Mutating a nanobody against a Pseudomonas DUF3757 protein

The starting design is a nanobody that sits across the strands and adjoining loops of its target, a DUF3757 domain-containing protein from Pseudomonas.

Target: MQNRLATSLAVLTLALAGQAWAETPVLTATCPRAGDINQHPGSEGYTYDAKGPGGSQWTGENPETGIEYKVAFVSASYKASTQAVICDYEGDGDAGIRLTLKAVQDWKPSQDTDWKDGFCKSGETSRCGFSYSALITTQ

Starting binder: DVQLQESGGGLVQAGGSLRLSCAASGSLSDFLKIGWWRQAPGKEREFVARISRAGSTYLADSVKGRFTISIDSAENTLALQMNRLKPEDTAVYYCFARTFRRYWGQGTQVTVSS

In silico complex, binder last:
């Protein structure tokens, strides 16, 4: 490992070498697939969750019944004002699920995706991938 | 709270047309779906039509080919164009908007005389 490689040469250039070595982790995620969404009884209807990146959760509510929820992914959005990614799923009639991942820092659309101005319309979650630097969740 | 207000209901002869409107207190682009349900006397509320933020539409089988749902972004209103109305279309029509929950308007009466 290169723990001692640059620090012993030209301390003034260590700042520049440190800059050359510096990186910010780039994390990636997509909206959950519809089949990975869990439904739970809540106080005024149903709540929904799905496994998110880094042990986080996508969360949502539906005060209507969710029985026989056959939905498909249809779009993703990023709202910079709330730093949230929103995933929308549609079924027959007015059936639908909206999941949210909050506190998404430094959100950017992934390469080769269908994102346009913070909105991604696709039936494929892989077409709406995004990158971020961290999740800072507040209760 | 989201506030929804319907307008455009009334009495119309069978075969006629009506156009319902729904105004929302928030931006319509913030909703997952917006649309219409209706309730006839003595019956359960039933789905009529909706349009989603993604632009997809869905109409109940009983109204396909006769009703059209649309959004006027400039007016921030939802519209339901109802053509070739039948007496069985008589009902109170409710606007709804959906995010993670569903919001309802107070309803507008549509009466179709035979």
């Amino acid at each position: 490992m290169q723990n001692r490689l640059a620090t012993s040469l030209a301390v003034l250039t260590l700042a520049l070498a440190g800059q050359a070595w510096a990186e910010t982790p780039v994390l990636t995620a997509t909206c959950p697939r519809a089949g990975d969404i869990n439904q739970h009884p809540g106080s005024e209807g149903y709540t929904y969750d799905a496994k998110g990146p880094g042990g986080s959760q996508w969360t949502g509510e539906n005060p209507e019944t969710g029985i026989e929820y056959k939905v498909a992914f249809v779009s993703a959005s990023y709202k910079a004002s709330t730093q949230a990614v929103i995933c929308d799923y549609e079924g027959d009639g007015d059936a639908g699920i909206r999941l949210t991942l909050k506190a998404v820092q430094d959100w950017k659309p992934s390469q080769d995706t269908d994102w346009k101005d913070g909105f991604c319309k696709s039936g494929e979650t892989s077409r709406c991938g995004f990158s971020y630097s961290a999740l800072i969740t507040t209760q | 709270d989201v506030q929804l207000q319907e307008s455009g209901g009334g009495l119309v002869q069978a075969g006629g047309s009506l156009r319902l409107s729904c105004a929302a207190s928030g931006s319509l682009s913030d909703f997952l779906k917006i649309g219409w349900w209706r309730q006839a006397p003595g019956k359960e509320r039933e789905f009529v039509a909706r349009i989603s933020r993604a632009g997809s539409t869905y109409l109940a089988d009983s109204v396909k080919g006769r009703f059209t749902i649309s959004i006027d972004s400039a007016e921030n209103t939802l519209a339901l164009q109802m053509n070739r109305l039948k007496p069985e279309d008589t009902a109170v029509y409710y606007c709804f908007a959906r995010t993670f929950r569903r919001y309802w308007g107070q309803g507008t009466q549509v009466t179709v005389s035979s």

Numbering runs sequentially along each chain and follows no antibody scheme. In the binder's CDR1 loop, Asp30 forms a salt bridge with target Lys79, and Leu32 lies against the strands. CDR2 gathers around target Glu90, framework residues meet target Gly93 and Asp94, and CDR3 reaches target Glu61 through Glu64.

All structures and outcomes here are computed predictions, not laboratory measurements. Each step mutates the incumbent, the best binder so far.

Step 1. Could you tell me whether arginine 98 to phenylalanine improves predicted affinity?

Result: Yes, predicted affinity improves greatly. Binder position 98, in CDR3, trades a hydrogen bond to the target's Gly96 backbone for packing against target Asn62. Nearby, binder Phe100 moves from target Glu61 to Ile86, and binder Thr99 gains a backbone hydrogen bond with the target's own Arg98. The ring may help reseat the loop. This design becomes the incumbent.

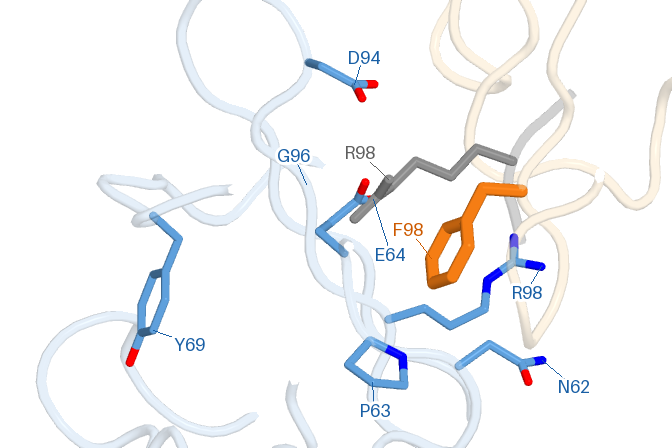
Arginine 98 (gray) to phenylalanine (orange), with target residues including Asn62 and Gly96 in blue. These views use one predicted model apiece and draw its polar contacts as dashes; a bond that most other predictions lack is treated as absent in the text.

Step 2. Would the binder be expected to bind better or worse after phenylalanine 98 to tyrosine?

Result: Neither, it is expected to be similar. A hydrogen bond to the target's Glu61 backbone replaces the packing against Asn62, apparently an even trade. Phe98 stays.

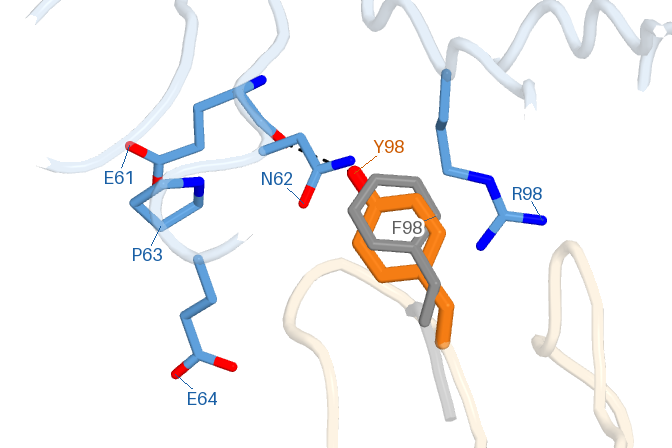
Phenylalanine 98 to tyrosine, with target Glu61 and Asn62.

Step 3. Is modelled binding worse or better with phenylalanine 98 to methionine?

Result: Much worse. Methionine still meets target Asn62, but the binder loses Thr99's backbone bond and Phe100's contact with target Ile86. A flexible chain probably braces CDR3 less well than a ring.

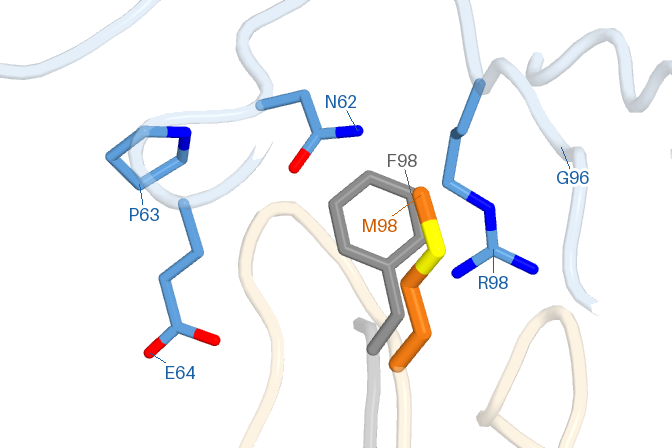
Phenylalanine 98 to methionine, with target Asn62 and Arg98.

Step 4. Does arginine 101 to glycine help or hurt predicted binding?

Result: Neither. In the incumbent, this CDR3 arginine only grazes target Glu44, and glycine makes no lasting contact, so little seems at stake. Arg101 is kept.

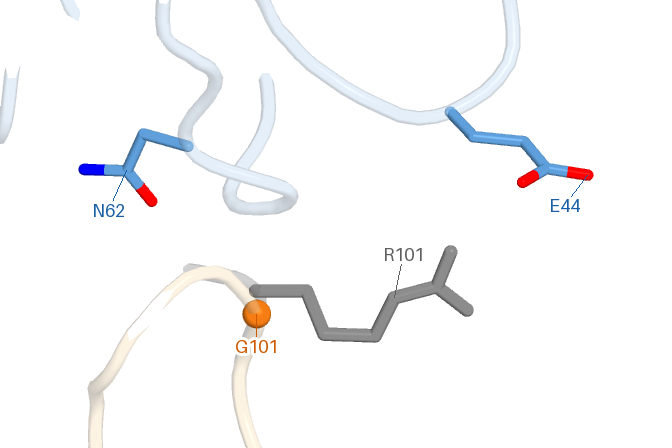
Arginine 101 to glycine, with target Glu44 and Asn62.

Step 5. Is phenylalanine 98 to serine, with phenylalanine 100 to tyrosine, an upgrade?

Result: No, a large predicted downgrade. Packing against target Asn62, Ile86 and Arg98 gives way to glancing contacts, and binder Thr99 loses its backbone bond. Either mutation could be responsible.

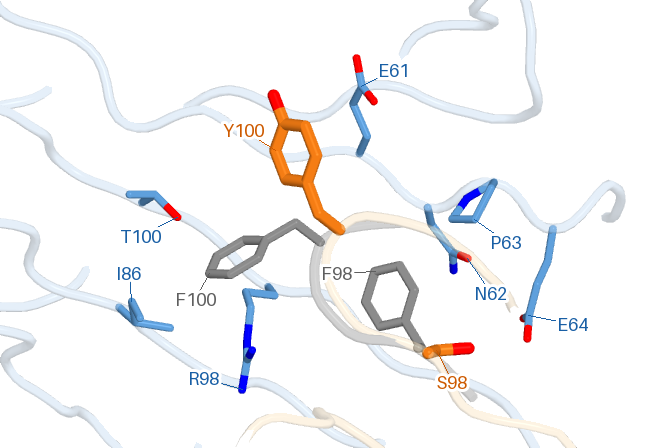
Phenylalanine 98 to serine and phenylalanine 100 to tyrosine, with target Asn62, Ile86 and Arg98.

Step 6. Do phenylalanine 98 to leucine and arginine 101 to isoleucine together improve computed affinity?

Result: No, computed affinity drops sharply. The binder can no longer be placed reliably, so its new contacts are unknown. Losing the ring against target Asn62 is a plausible cause, but the mutations cannot be separated.

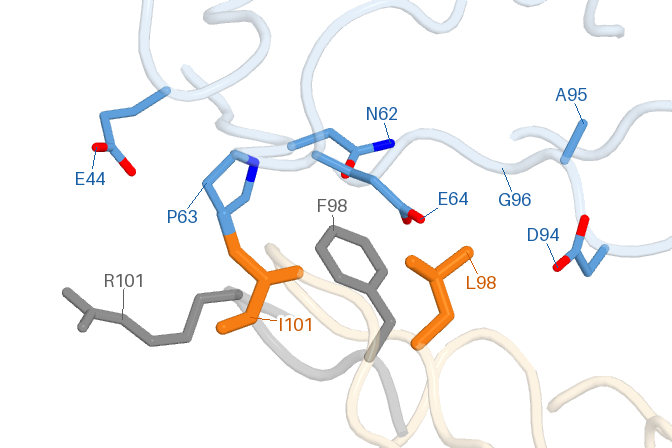
Phenylalanine 98 to leucine and arginine 101 to isoleucine, with target Glu44 and Asn62.

Step 7. Would predicted binding be better or worse after arginine 101 to histidine?

Result: Neither, it should be similar. Histidine gives up only the faint touch on target Glu44 and finds no steady partner. The incumbent stands.

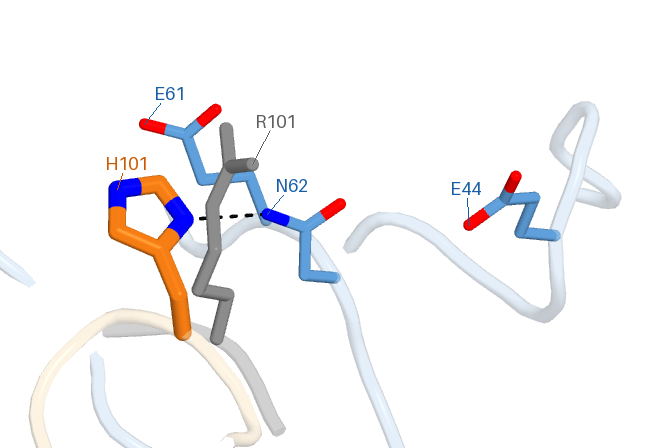
Arginine 101 to histidine, with target Glu44, Glu61 and Asn62.

Step 8. Is modelled binding worse or better with arginine 101 to proline?

Result: Far worse. No dependable binding arrangement emerges, which the marginal contact with target Glu44 cannot explain. Since glycine and histidine are tolerated, proline's constrained backbone may distort CDR3.

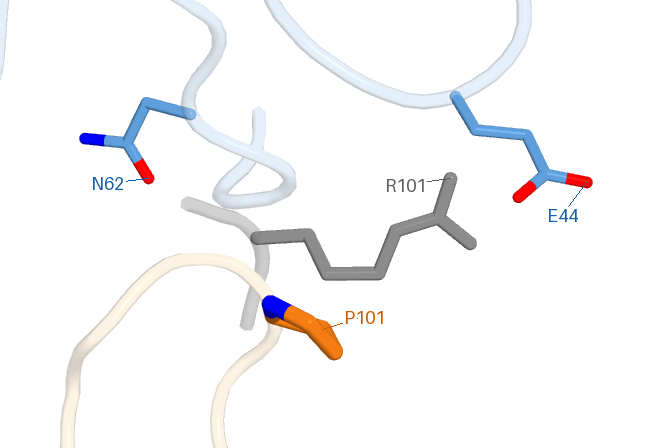
Arginine 101 to proline, with target Glu44 and Asn62.

Step 9. Does lysine 33 to glutamate, with serine 56 to alanine, help or hurt?

Result: It hurts predicted binding badly, leaving the binder's placement uncertain. In the incumbent, Lys33 of CDR1 forms a salt bridge with target Asp94, and Ser56 of CDR2 hydrogen-bonds to target Glu90. Glutamate probably repels Asp94, and alanine lacks the hydroxyl, so both may contribute.

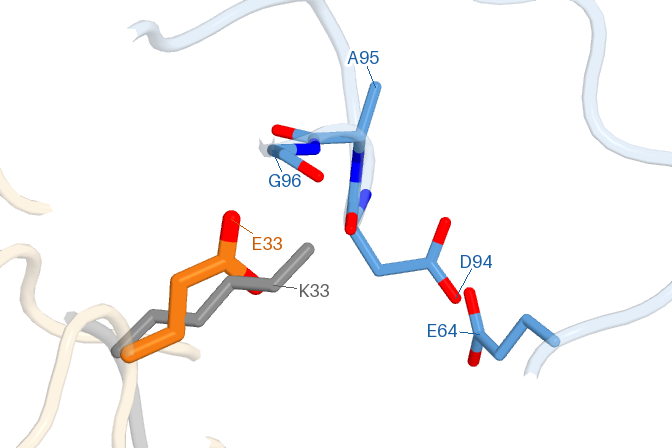
Lysine 33 to glutamate, with target Glu64 and Asp94.

Step 10. Is phenylalanine 98 to lysine an upgrade?

Result: No, a steep predicted downgrade, with no trustworthy model of the complex. Despite the acidic target residues nearby, a flexible positive side chain seems a poor substitute for a ring against target Asn62.

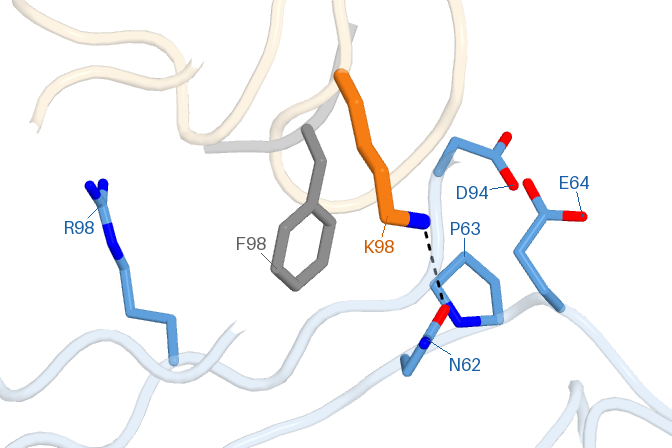
Phenylalanine 98 to lysine, with target Asn62, Glu64 and Asp94.

Step 11. Could you say whether leucine 32 to isoleucine improves predicted affinity?

Result: No, predicted affinity drops heavily. Binder Leu32 rests on target Asp88, Gly96, Ile97 and Arg98, whereas the isoleucine variant cannot be positioned with confidence. The side chains are equal in size, so branching nearer the backbone probably spoils a close fit.

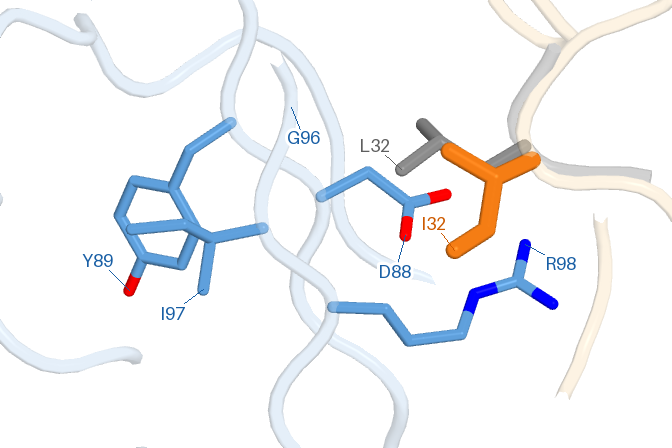
Leucine 32 to isoleucine, with target Asp88, Gly96, Ile97 and Arg98.

Step 12. Would the binder be expected to bind better or worse after alanine 54 to serine?

Result: Neither, the prediction is similar. This CDR2 residue keeps its backbone hydrogen bond with target Lys121 and gains a bond to Glu90, perhaps only repaying the cost of shedding water. Ala54 stays.

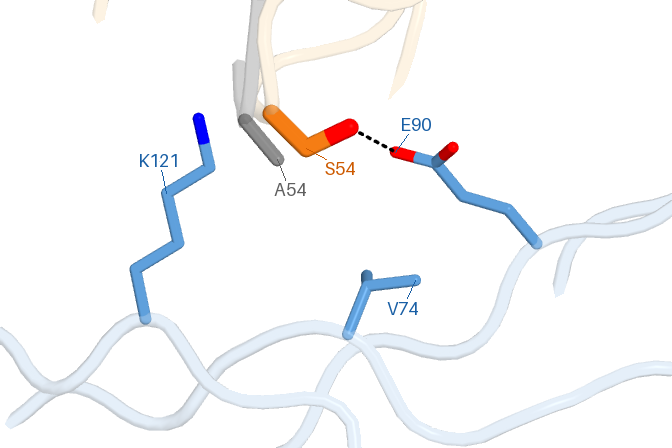
Alanine 54 to serine, with target Val74, Glu90 and Lys121.

Step 13. Is computed binding worse or better with serine 52 to asparagine and arginine 102 to aspartate?

Result: Much worse, and the new contacts cannot be reliably modelled. Beforehand, Ser52 in CDR2 hydrogen-bonds to target Glu90, and Arg102 in CDR3 forms salt bridges with target Glu64 and Asp94. Aspartate would likely repel those acids, though neither mutation is tested alone.

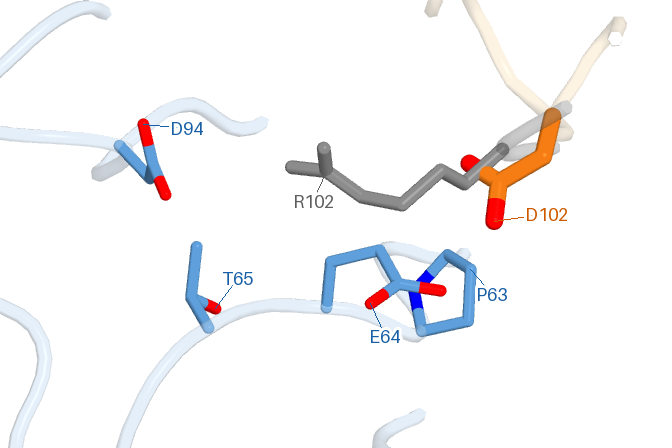
Arginine 102 to aspartate, with target Glu64 and Asp94.

Step 14. Does serine 52 to asparagine, with phenylalanine 100 to asparagine, help or hurt?

Result: It hurts predicted binding greatly. Binder Asn52 still bonds to target Glu90, but binder Ser56 no longer does. In CDR3, Asn100 gives up the ring's packing against target Ile86 and Arg98, and binder Thr99 loses its backbone bond. The damage could come from either loop.

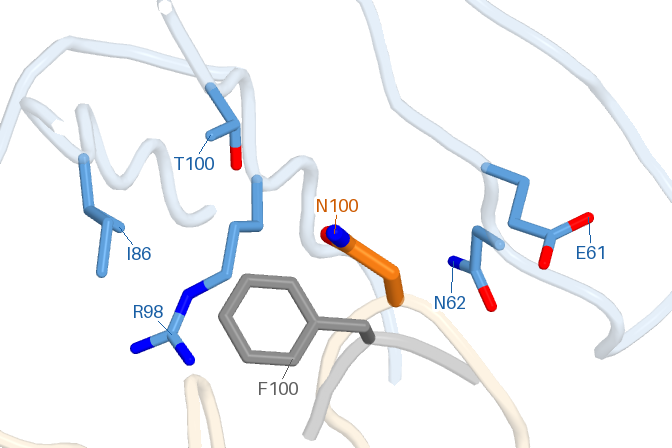
Phenylalanine 100 to asparagine, with target Ile86 and Arg98.

Step 15. Is arginine 53 to isoleucine, with serine 56 to asparagine, an upgrade?

Result: Yes, a predicted upgrade. In CDR2, Arg53 hydrogen-bonds to target Ser77 but sits near the positive target Arg98. Isoleucine forfeits that bond, keeps contact with target Phe119 and adds packing against Asp88. Binder Asn56 preserves the hydrogen bond to target Glu90 and also lies against it. Reduced repulsion, closer packing or both may explain the gain. Both mutations join the incumbent.

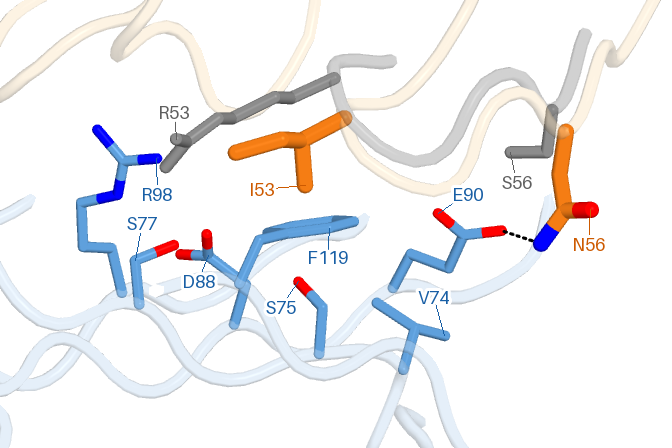
Arginine 53 to isoleucine and serine 56 to asparagine, with target Asp88, Glu90, Arg98 and Phe119.

Step 16. Could you tell me whether lysine 33 to leucine improves predicted affinity?

Result: Yes, predicted affinity improves. Leucine trades lysine's salt bridge and hydrogen bond with target Asp94 for packing against it. Binder Trp37 gains a hydrogen bond to Asp94, and binder Phe96 settles against it. With binder Arg102 still supplying positive charge, a snug fit may be worth more than lysine's bonds. This design becomes the incumbent.

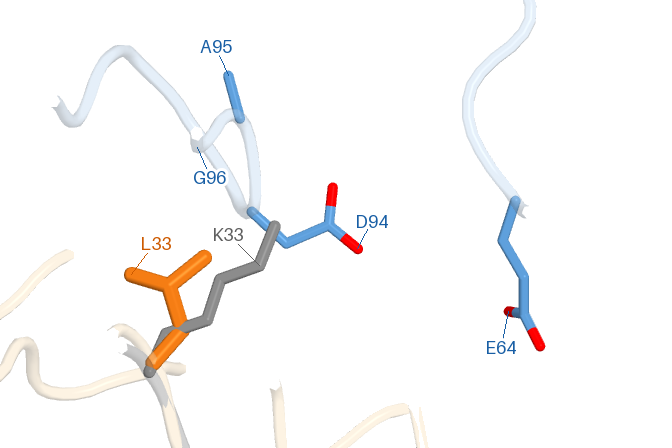
Lysine 33 to leucine, with target Asp94, Ala95 and Gly96.

The best design overall combines lysine 33 to leucine, arginine 53 to isoleucine, serine 56 to asparagine and arginine 98 to phenylalanine. It is predicted to bind far better than the start, through a confidently modelled interface.

Final binder: DVQLQESGGGLVQAGGSLRLSCAASGSLSDFLLIGWWRQAPGKEREFVARISIAGNTYLADSVKGRFTISIDSAENTLALQMNRLKPEDTAVYYCFAFTFRRYWGQGTQVTVSS

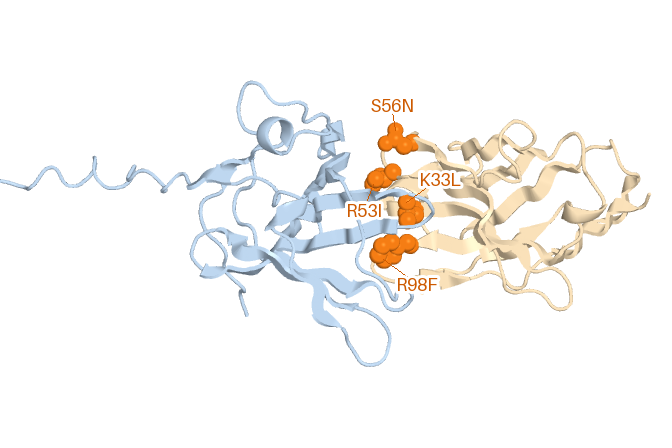
The final complex, with the target pale blue, the binder pale orange and the mutated side chains as orange spheres.

The predictions favor an aromatic ring, phenylalanine or tyrosine, at binder position 98, leucine at 32 against the target's strands, and leucine at 33 beside target Asp94. They also favor binder Ile53 and Asn56, tested only together. Paired mutations suggest keeping binder Phe100 against target Ile86 and Arg98, and a positive side chain at binder position 102 near target Glu64 and Asp94. The modelled interface also rests on binder Arg50 and Ser52 as polar partners for target Glu90, binder Asp30 opposite target Lys79, and binder aromatics around the target's Asp94 loop, although no step isolates these.

The predictions disfavor the nonaromatic residues tried at binder position 98, isoleucine at 32, proline at the fairly tolerant position 101 and, less certainly, acidic side chains facing target Asp94.